Mutating a nanobody against a SelB C-terminal domain protein

A proline sits in a loop between a helix and a strand, with a lysine, a phenylalanine and a glutamine as close neighbours. It marks our site on the target, a bacterial SelB C-terminal domain-containing protein, and the binder is a nanobody. Every structure and outcome here comes from computation rather than experiment.

Target sequence: FKKGIDFEKLQEKNNNQMYEFLKKQGIKPEAPYNLYDFLELDRKSGDNILKKLTQKGLVVRLSHNLFIEKQALEKLMQECLNLLKNQSLDVQSMKEYFNLSRKYAIAYLEYLDKFPQVSKEAEKRFLTSI

Starting nanobody: QVQLQESGGGLVQAGGSLRLSCAASEHISSIDAVGWFRQAPGKEREFVAAIIRDFGFTYYADSVKGRFTISRDNAKRTQYLQMSSLKPEDTAVYYCAAIVNVLGRRNPNKAGYWGQGTQVTVSS

Co-folded model of the target and the binder:
Amino acid sequence: FKKGIDFEKLQEKNNNQMYEFLKKQGIKPEAPYNLYDFLELDRKSGDNILKKLTQKGLVVRLSHNLFIEKQALEKLMQECLNLLKNQSLDVQSMKEYFNLSRKYAIAYLEYLDKFPQVSKEAEKRFLTSI
Amino acid sequence: QVQLQESGGGLVQAGGSLRLSCAASEHISSIDAVGWFRQAPGKEREFVAAIIRDFGFTYYADSVKGRFTISRDNAKRTQYLQMSSLKPEDTAVYYCAAIVNVLGRRNPNKAGYWGQGTQVTVSS
């Protein structure tokens, strides 16, 4: 780390590096363990950075090990709502439309369930008026 | 028990503006989203707008996009629907809603509170 006393600037650099890495990954963010390993951060430092990014509203935690950049999530949710205008969504269709593994597909469908205009029936999601 | 109360409805000429308010009677710690629905006579209730608690994501029905804006004031426990460029087809009873997560973390059952509705009438 740098000579001196400016731990705040070092932390801002580390925060920015993690944020930019998550932003680049879009809707397929690496799990925290892999992020820290790639960025050469120890676990405690990495955990603190993710916590701060989440508190600032730059990153959304979807599950214990799934953190996504805010704008990527917003864009994906809009695309899902658009798809729902003409079809249902389930794990298989999420995987196929967005080239996702099952873990991502499940997490995004569960987030979609927060929307007032989204209904769930037998693991499928529909656009409805509640 | 939480109660939602709409206000701000009324009669307005086409092209005009109204601001609807929806106040909660007490704090709701488990809100996932707040939103507005409307129902015109003889029609099904339809989605208008929503704001997701996480980071203030907003979503609009195509028929109101660009004309309506949803917002939230957490300090006042109030959400707002600013309606501009109103059209006669916007005439309806407007209902506010709060969607909560009441059962768990992974597959929450959706549950909601609804207001009693406020009439909006747009004359041509």

Residues are numbered sequentially along each chain, not by an antibody scheme. Mutations are always in the binder, and each design is built on and compared with the current lead, initially the starting nanobody.

1. Q: Binder D32, in CDR1, forms a salt bridge with target K114. Binder F55, in CDR2, touches target G57, V59 and V60 and makes a backbone hydrogen bond with target K70. Would D32->Q with F55->Y make a stronger or a weaker candidate? A: Weaker, the prediction says, with no reliable pose. Glutamine gives up the charge and tyrosine adds a hydroxyl, and either could be responsible.

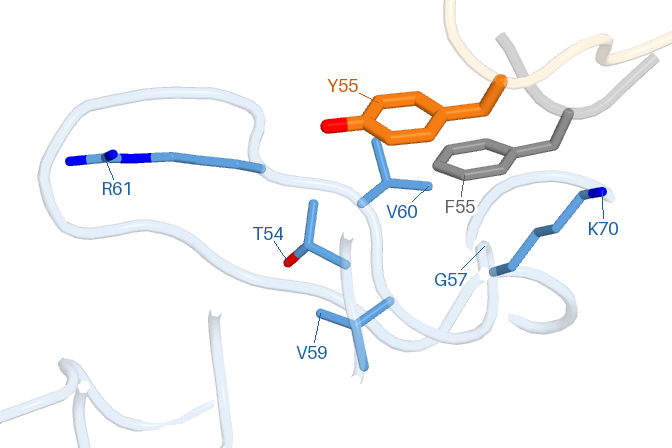
F55->Y near target G57, V59, V60 and K70, with the old side chain gray, the new one orange and the target's residues blue. The close-ups each come from a single predicted structure, whose polar contacts are dashed; only those that persist from model to model count as bonds in the text.

2. Q: Binder A111, in CDR3, has no lasting contact with the target. With A111->P, would the binder hold on more firmly? A: No, about as firmly as before, by prediction. The proline makes no steady contact either, while binder R53 comes near the like-charged target K114. The lead is unchanged.

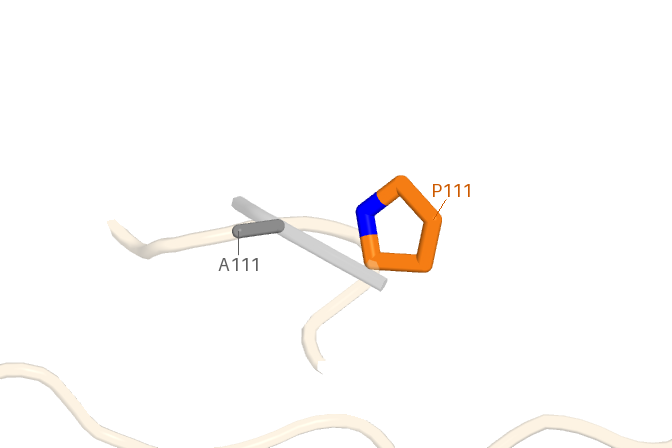
A111->P, with no target residue near enough to draw.

3. Q: Binder A33 in CDR1 and I99 in CDR3 both rest against the loop proline, target P116. What is the effect of A33->V with I99->L on binding? A: Negative, as modelled. The complex becomes uncertain. A larger side chain and a differently branched one may fit poorly around the rigid proline ring.

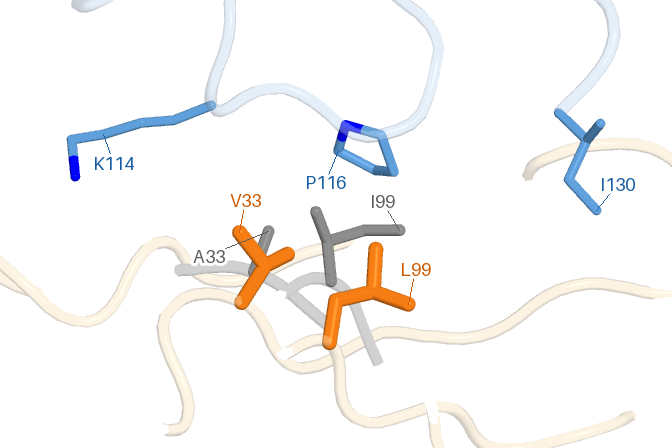
A33->V and I99->L beside target K114, P116 and I130.

4. Q: Binder D32 pairs with target K114, and binder I52, in CDR2, leans on target F115. True or false: D32->L with I52->T would outperform the current lead. A: False, it is predicted to underperform, and no convincing complex emerges. Losing the charge pair could hurt, as could offering an aromatic ring a smaller, more polar partner.

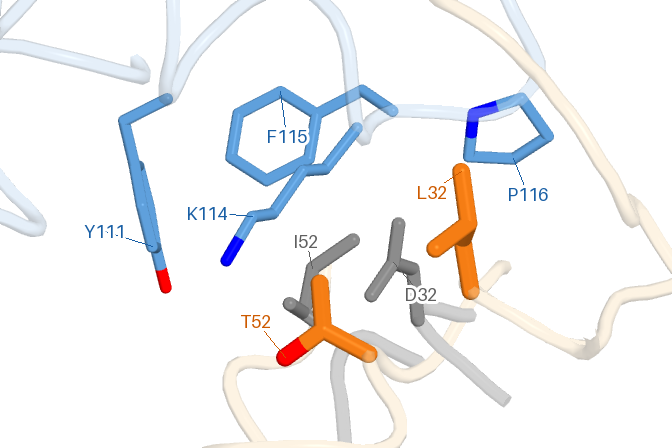
D32->L and I52->T with target Y111, K114, F115 and P116.

5. Q: Binder K110, in CDR3, hydrogen-bonds to the backbone of target D113, F115 and V118. Is binding lost with K110->G? A: Yes, predicted binding declines, and the pose is left unresolved. Glycine has no side chain to make those bonds, and it may also loosen CDR3.

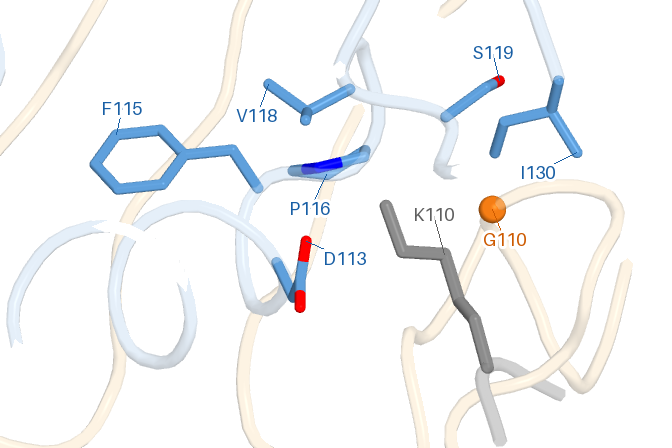
K110->G near target D113, F115, P116 and V118.

6. Q: Binder D32 offsets the charge of target K114, while binder F55 lies against target G57, V59, V60 and K70. Does D32->I with F55->Y undermine what the current lead does well? A: Yes, the model suggests so, and it finds no dependable placement. Isoleucine cannot form a salt bridge, but with the tyrosine also present, the cause stays open.

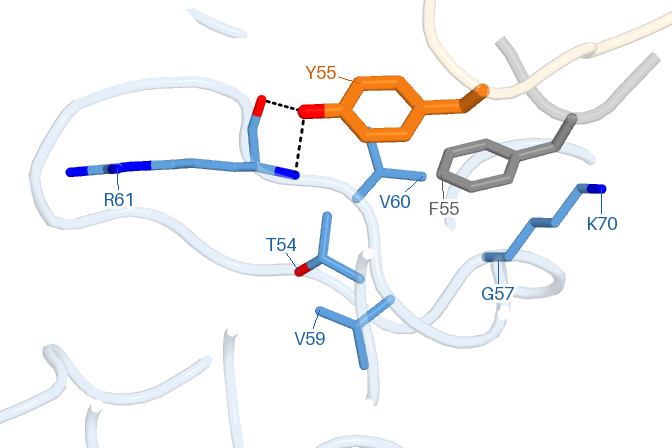
F55->Y among target T54, G57, V59, V60 and K70.

7. Q: Binder Y59, in CDR2, lies across target M77, Q78, L81 and F115, and binder D32 meets target K114. Is the D32->F, Y59->F variant a stronger or a weaker candidate? A: Weaker, it seems from a prediction that settles on no clear pose. Both mutations remove a polar group, and their effects cannot be separated here.

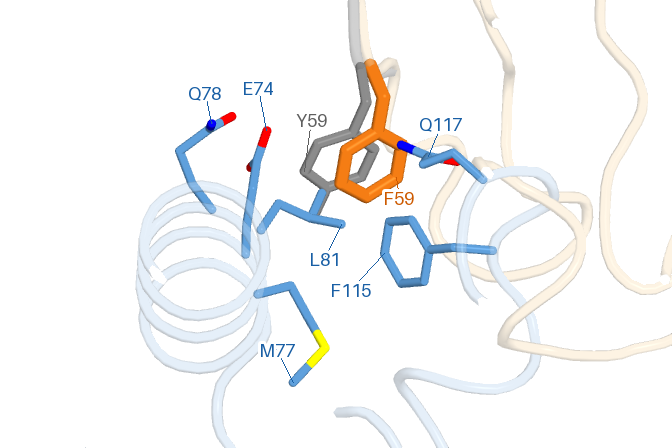
Y59->F facing target E74, M77, Q78, L81 and F115.

8. Q: Binder D54, in CDR2, sits against target Y111. Would D54->E give a firmer hold? A: No, the expected hold is less firm, and the docking is doubtful. Since the charge is unchanged, aspartate's shorter reach or its backbone preferences probably matter.

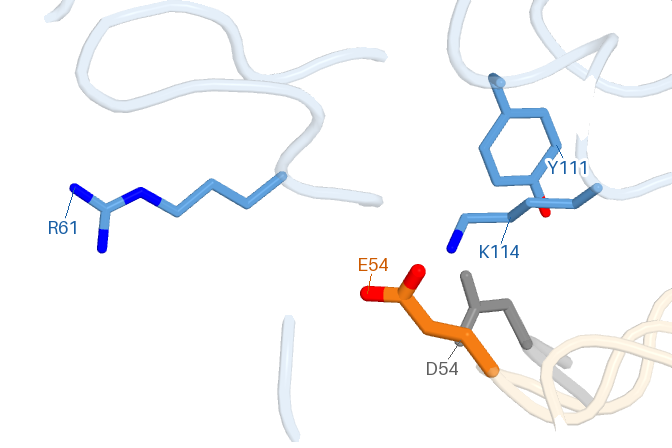
D54->E near target R61, Y111 and K114.

9. Q: Binder D54 touches target Y111, whereas binder R106, in CDR3, has no regular target partner. What, do D54->F and R106->H do to binding? A: The computed effect is negative, without a trustworthy structure. A bulky ring at 54 may be too much where even glutamate fares poorly, though the histidine could contribute.

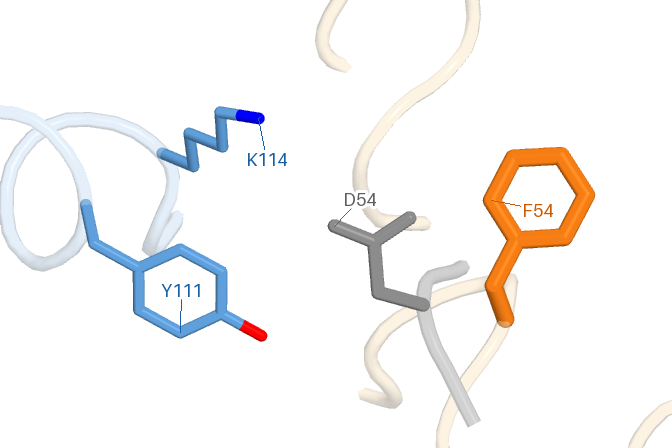
D54->F beside target Y111 and K114.

10. Q: Binder I52 makes a nonpolar contact with target F115. True or false: I52->Y would bind better than the current lead. A: False, it underperforms in the model and cannot be placed with confidence. Pairing two aromatic rings can be favorable, but this spot likely lacks room for a tyrosine.

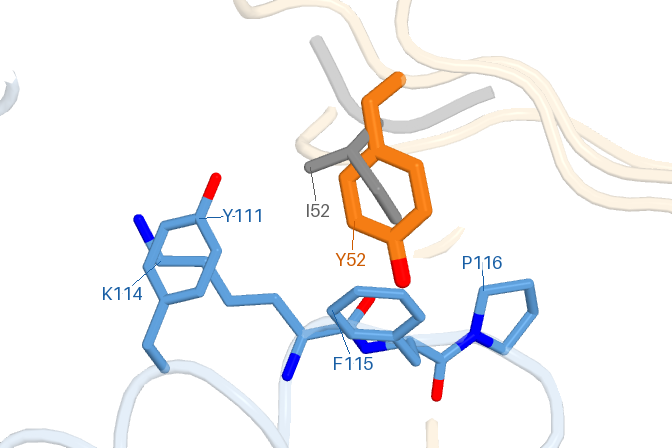
I52->Y among target Y111, K114, F115 and P116.

11. Q: Binder F55 touches target G57, V59 and V60, and its backbone bond is with target K70. Is binding lost with F55->Y alone? A: Yes, modelled binding declines, with no well-defined complex. The extra hydroxyl may crowd this patch or be buried without a partner. This mutation could account for designs 1 and 6, so they say little about D32.

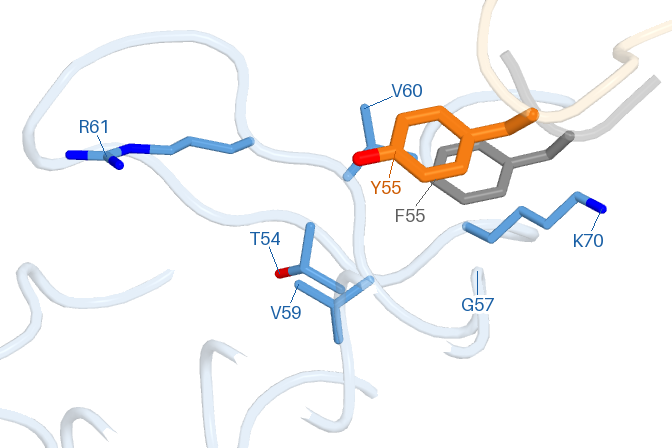
F55->Y with target G57, V59, V60, R61 and K70.

12. Q: Binder D54 contacts target Y111, and binder Y59 covers target M77, Q78, L81 and F115. Do D54->H and Y59->W undermine the current lead's fit? A: Yes, they are predicted to, leaving the binding mode unclear. Both side chains grow, so crowding at either position is plausible.

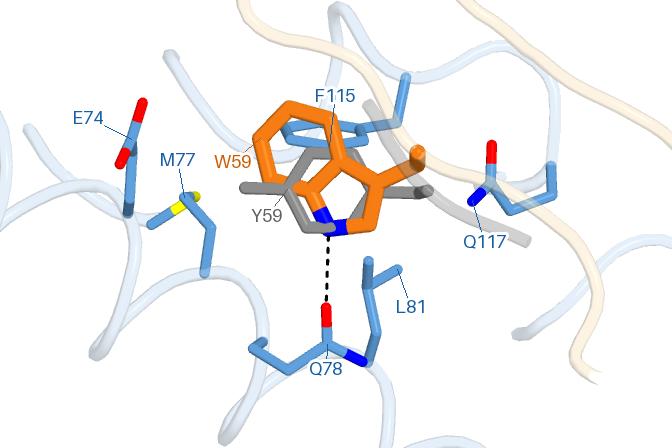
Y59->W against target M77, Q78, L81 and F115.

13. Q: Binder F55 rests its ring by target G57, V59 and V60 and has a backbone bond with target K70. Would F55->T be a stronger or a weaker candidate? A: Stronger, according to the prediction, and it becomes the current lead. Threonine lets go of target G57 and V59, keeps the V60 contact and the K70 bond, and adds a hydrogen bond to target Y111. A short side chain seems to put a hydroxyl where it is useful, while tyrosine carries one much farther out.

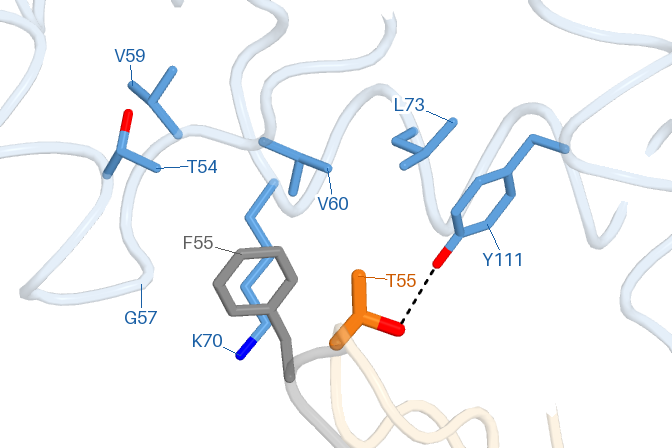
F55->T with target V60, K70, L73 and Y111.

14. Q: Binder F57, in CDR2, lies along target K70, L73 and E74, and binder D32 pairs with target K114. With D32->E and F57->R, would the binder grip more firmly? A: No, far less firmly by prediction, and no credible pose remains. Arginine might have paired with target E74, but it also trades a nonpolar ring for a positive charge near target K70. The longer acid at 32 may share the blame.

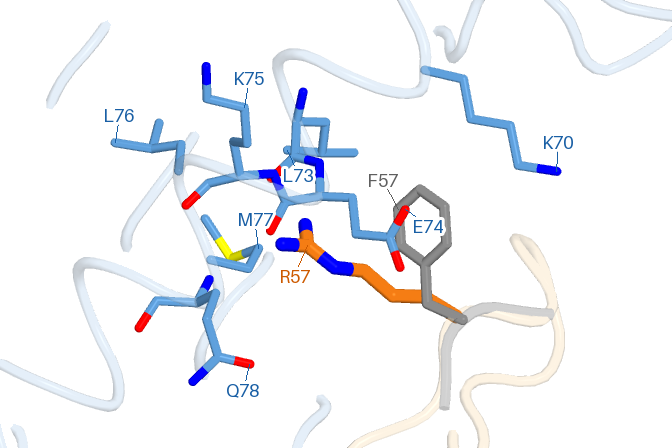
F57->R alongside target K70, L73, E74 and M77.

15. Q: Binder F57 touches the helix bearing target K70, L73 and E74, and binder I99 touches target P116. How do F57->Y and I99->L affect binding? A: Negatively, and the predicted drop is large, with the pose in doubt. Leucine at 99 also appears in design 3, which makes it a suspect, but neither mutation is tested alone.

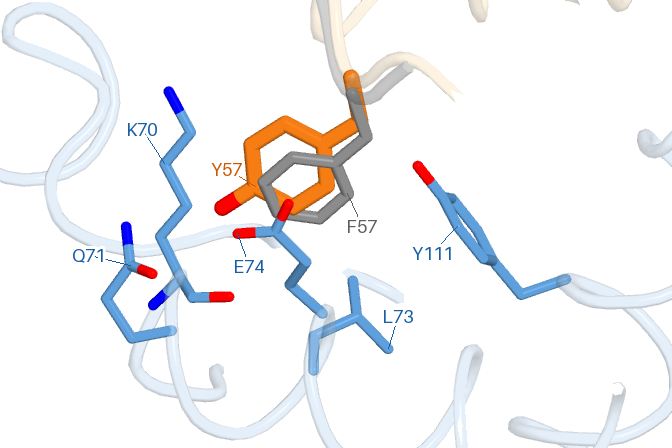
F57->Y next to target K70, Q71, L73 and E74.

16. Q: Binder V102 and N107 both sit in CDR3 without steady target contacts. True or false: V102->S with N107->R would outperform the current lead. A: True, it is expected to, and both mutations are carried forward. Neither new residue engages the target consistently, so contacts do not explain the gain. An effect on loop shape is one possibility.

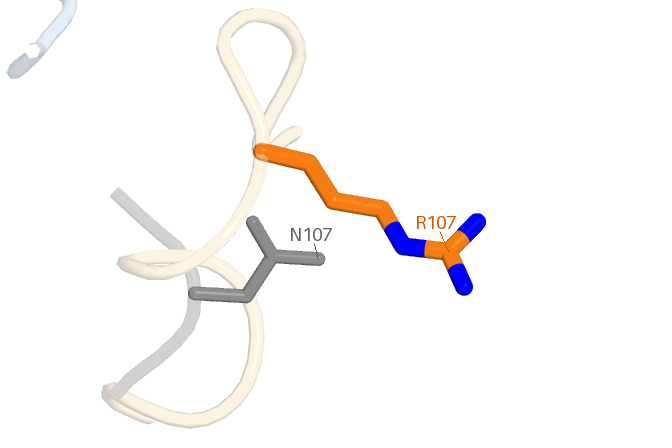
N107->R, with no target residue close enough to show.

17. Q: Binder I99 rests on target P116, and binder A111 has no stable target contact. Is binding lost with I99->V and A111->P? A: No, predicted binding improves, and the pair joins the lead. Binder V99 touches target K114 and P116, binder P111 meets target P116, and binder W114 regains its starting contact with target I130. Meanwhile, binder A33 leaves target P116, and binder K110 loses its bonds to the backbone of target D113 and F115. The smaller valine may let CDR3 settle differently around the target's proline. A111->P was neutral on the starting sequence, but the background has changed, so neither mutation earns sole credit.

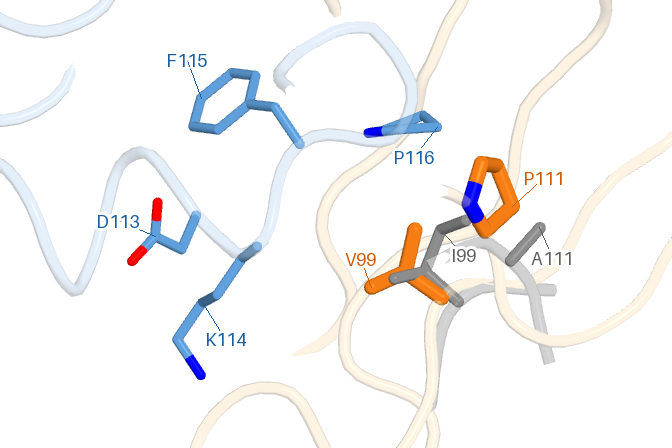
I99->V and A111->P beside target D113, K114, F115 and P116.

Design 17 is the best overall, carrying F55->T, I99->V, V102->S, N107->R and A111->P. It is predicted to bind far better than the starting nanobody, although its modelled interface is only moderately confident.

Final nanobody: QVQLQESGGGLVQAGGSLRLSCAASEHISSIDAVGWFRQAPGKEREFVAAIIRDTGFTYYADSVKGRFTISRDNAKRTQYLQMSSLKPEDTAVYYCAAVVNSLGRRRPNKPGYWGQGTQVTVSS

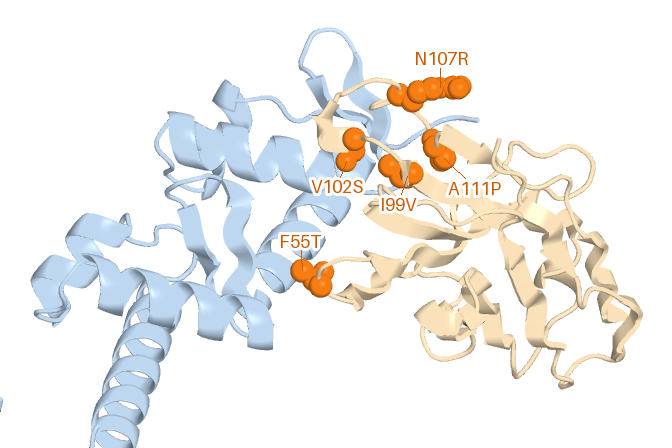
The whole final complex, with the target pale blue, the binder pale orange and the side chains that differ from the start as orange spheres.

So what does this target want from a binder? The predictions favor a snug, nonpolar cradle for target P116, formed by binder F37, A50, V99 and P111, with binder I52 against target F115. Along the neighbouring helix, the best model keeps binder F57 on target K70, L73 and E74. Binder Y59 covers target M77, Q78, L81 and F115 and hydrogen-bonds to the backbone of target E74. Binder F37, R45 and W114 gather around target I130.

Short polar side chains are favored near target Y111, where binder D54 and T55 both make hydrogen bonds. Binder D32 and D62 supply acids for target K114 and K85, although D32 is only ever changed alongside another residue and D62 is never varied.

The clearest things to avoid, as predicted, are tyrosine at binder positions 52 or 55, glutamate at 54 and glycine at 110, even though K110's hydrogen bonds are absent from the final model. Leucine at 99 and replacements at 57 or 59 also look unpromising, but that evidence comes only from paired mutations.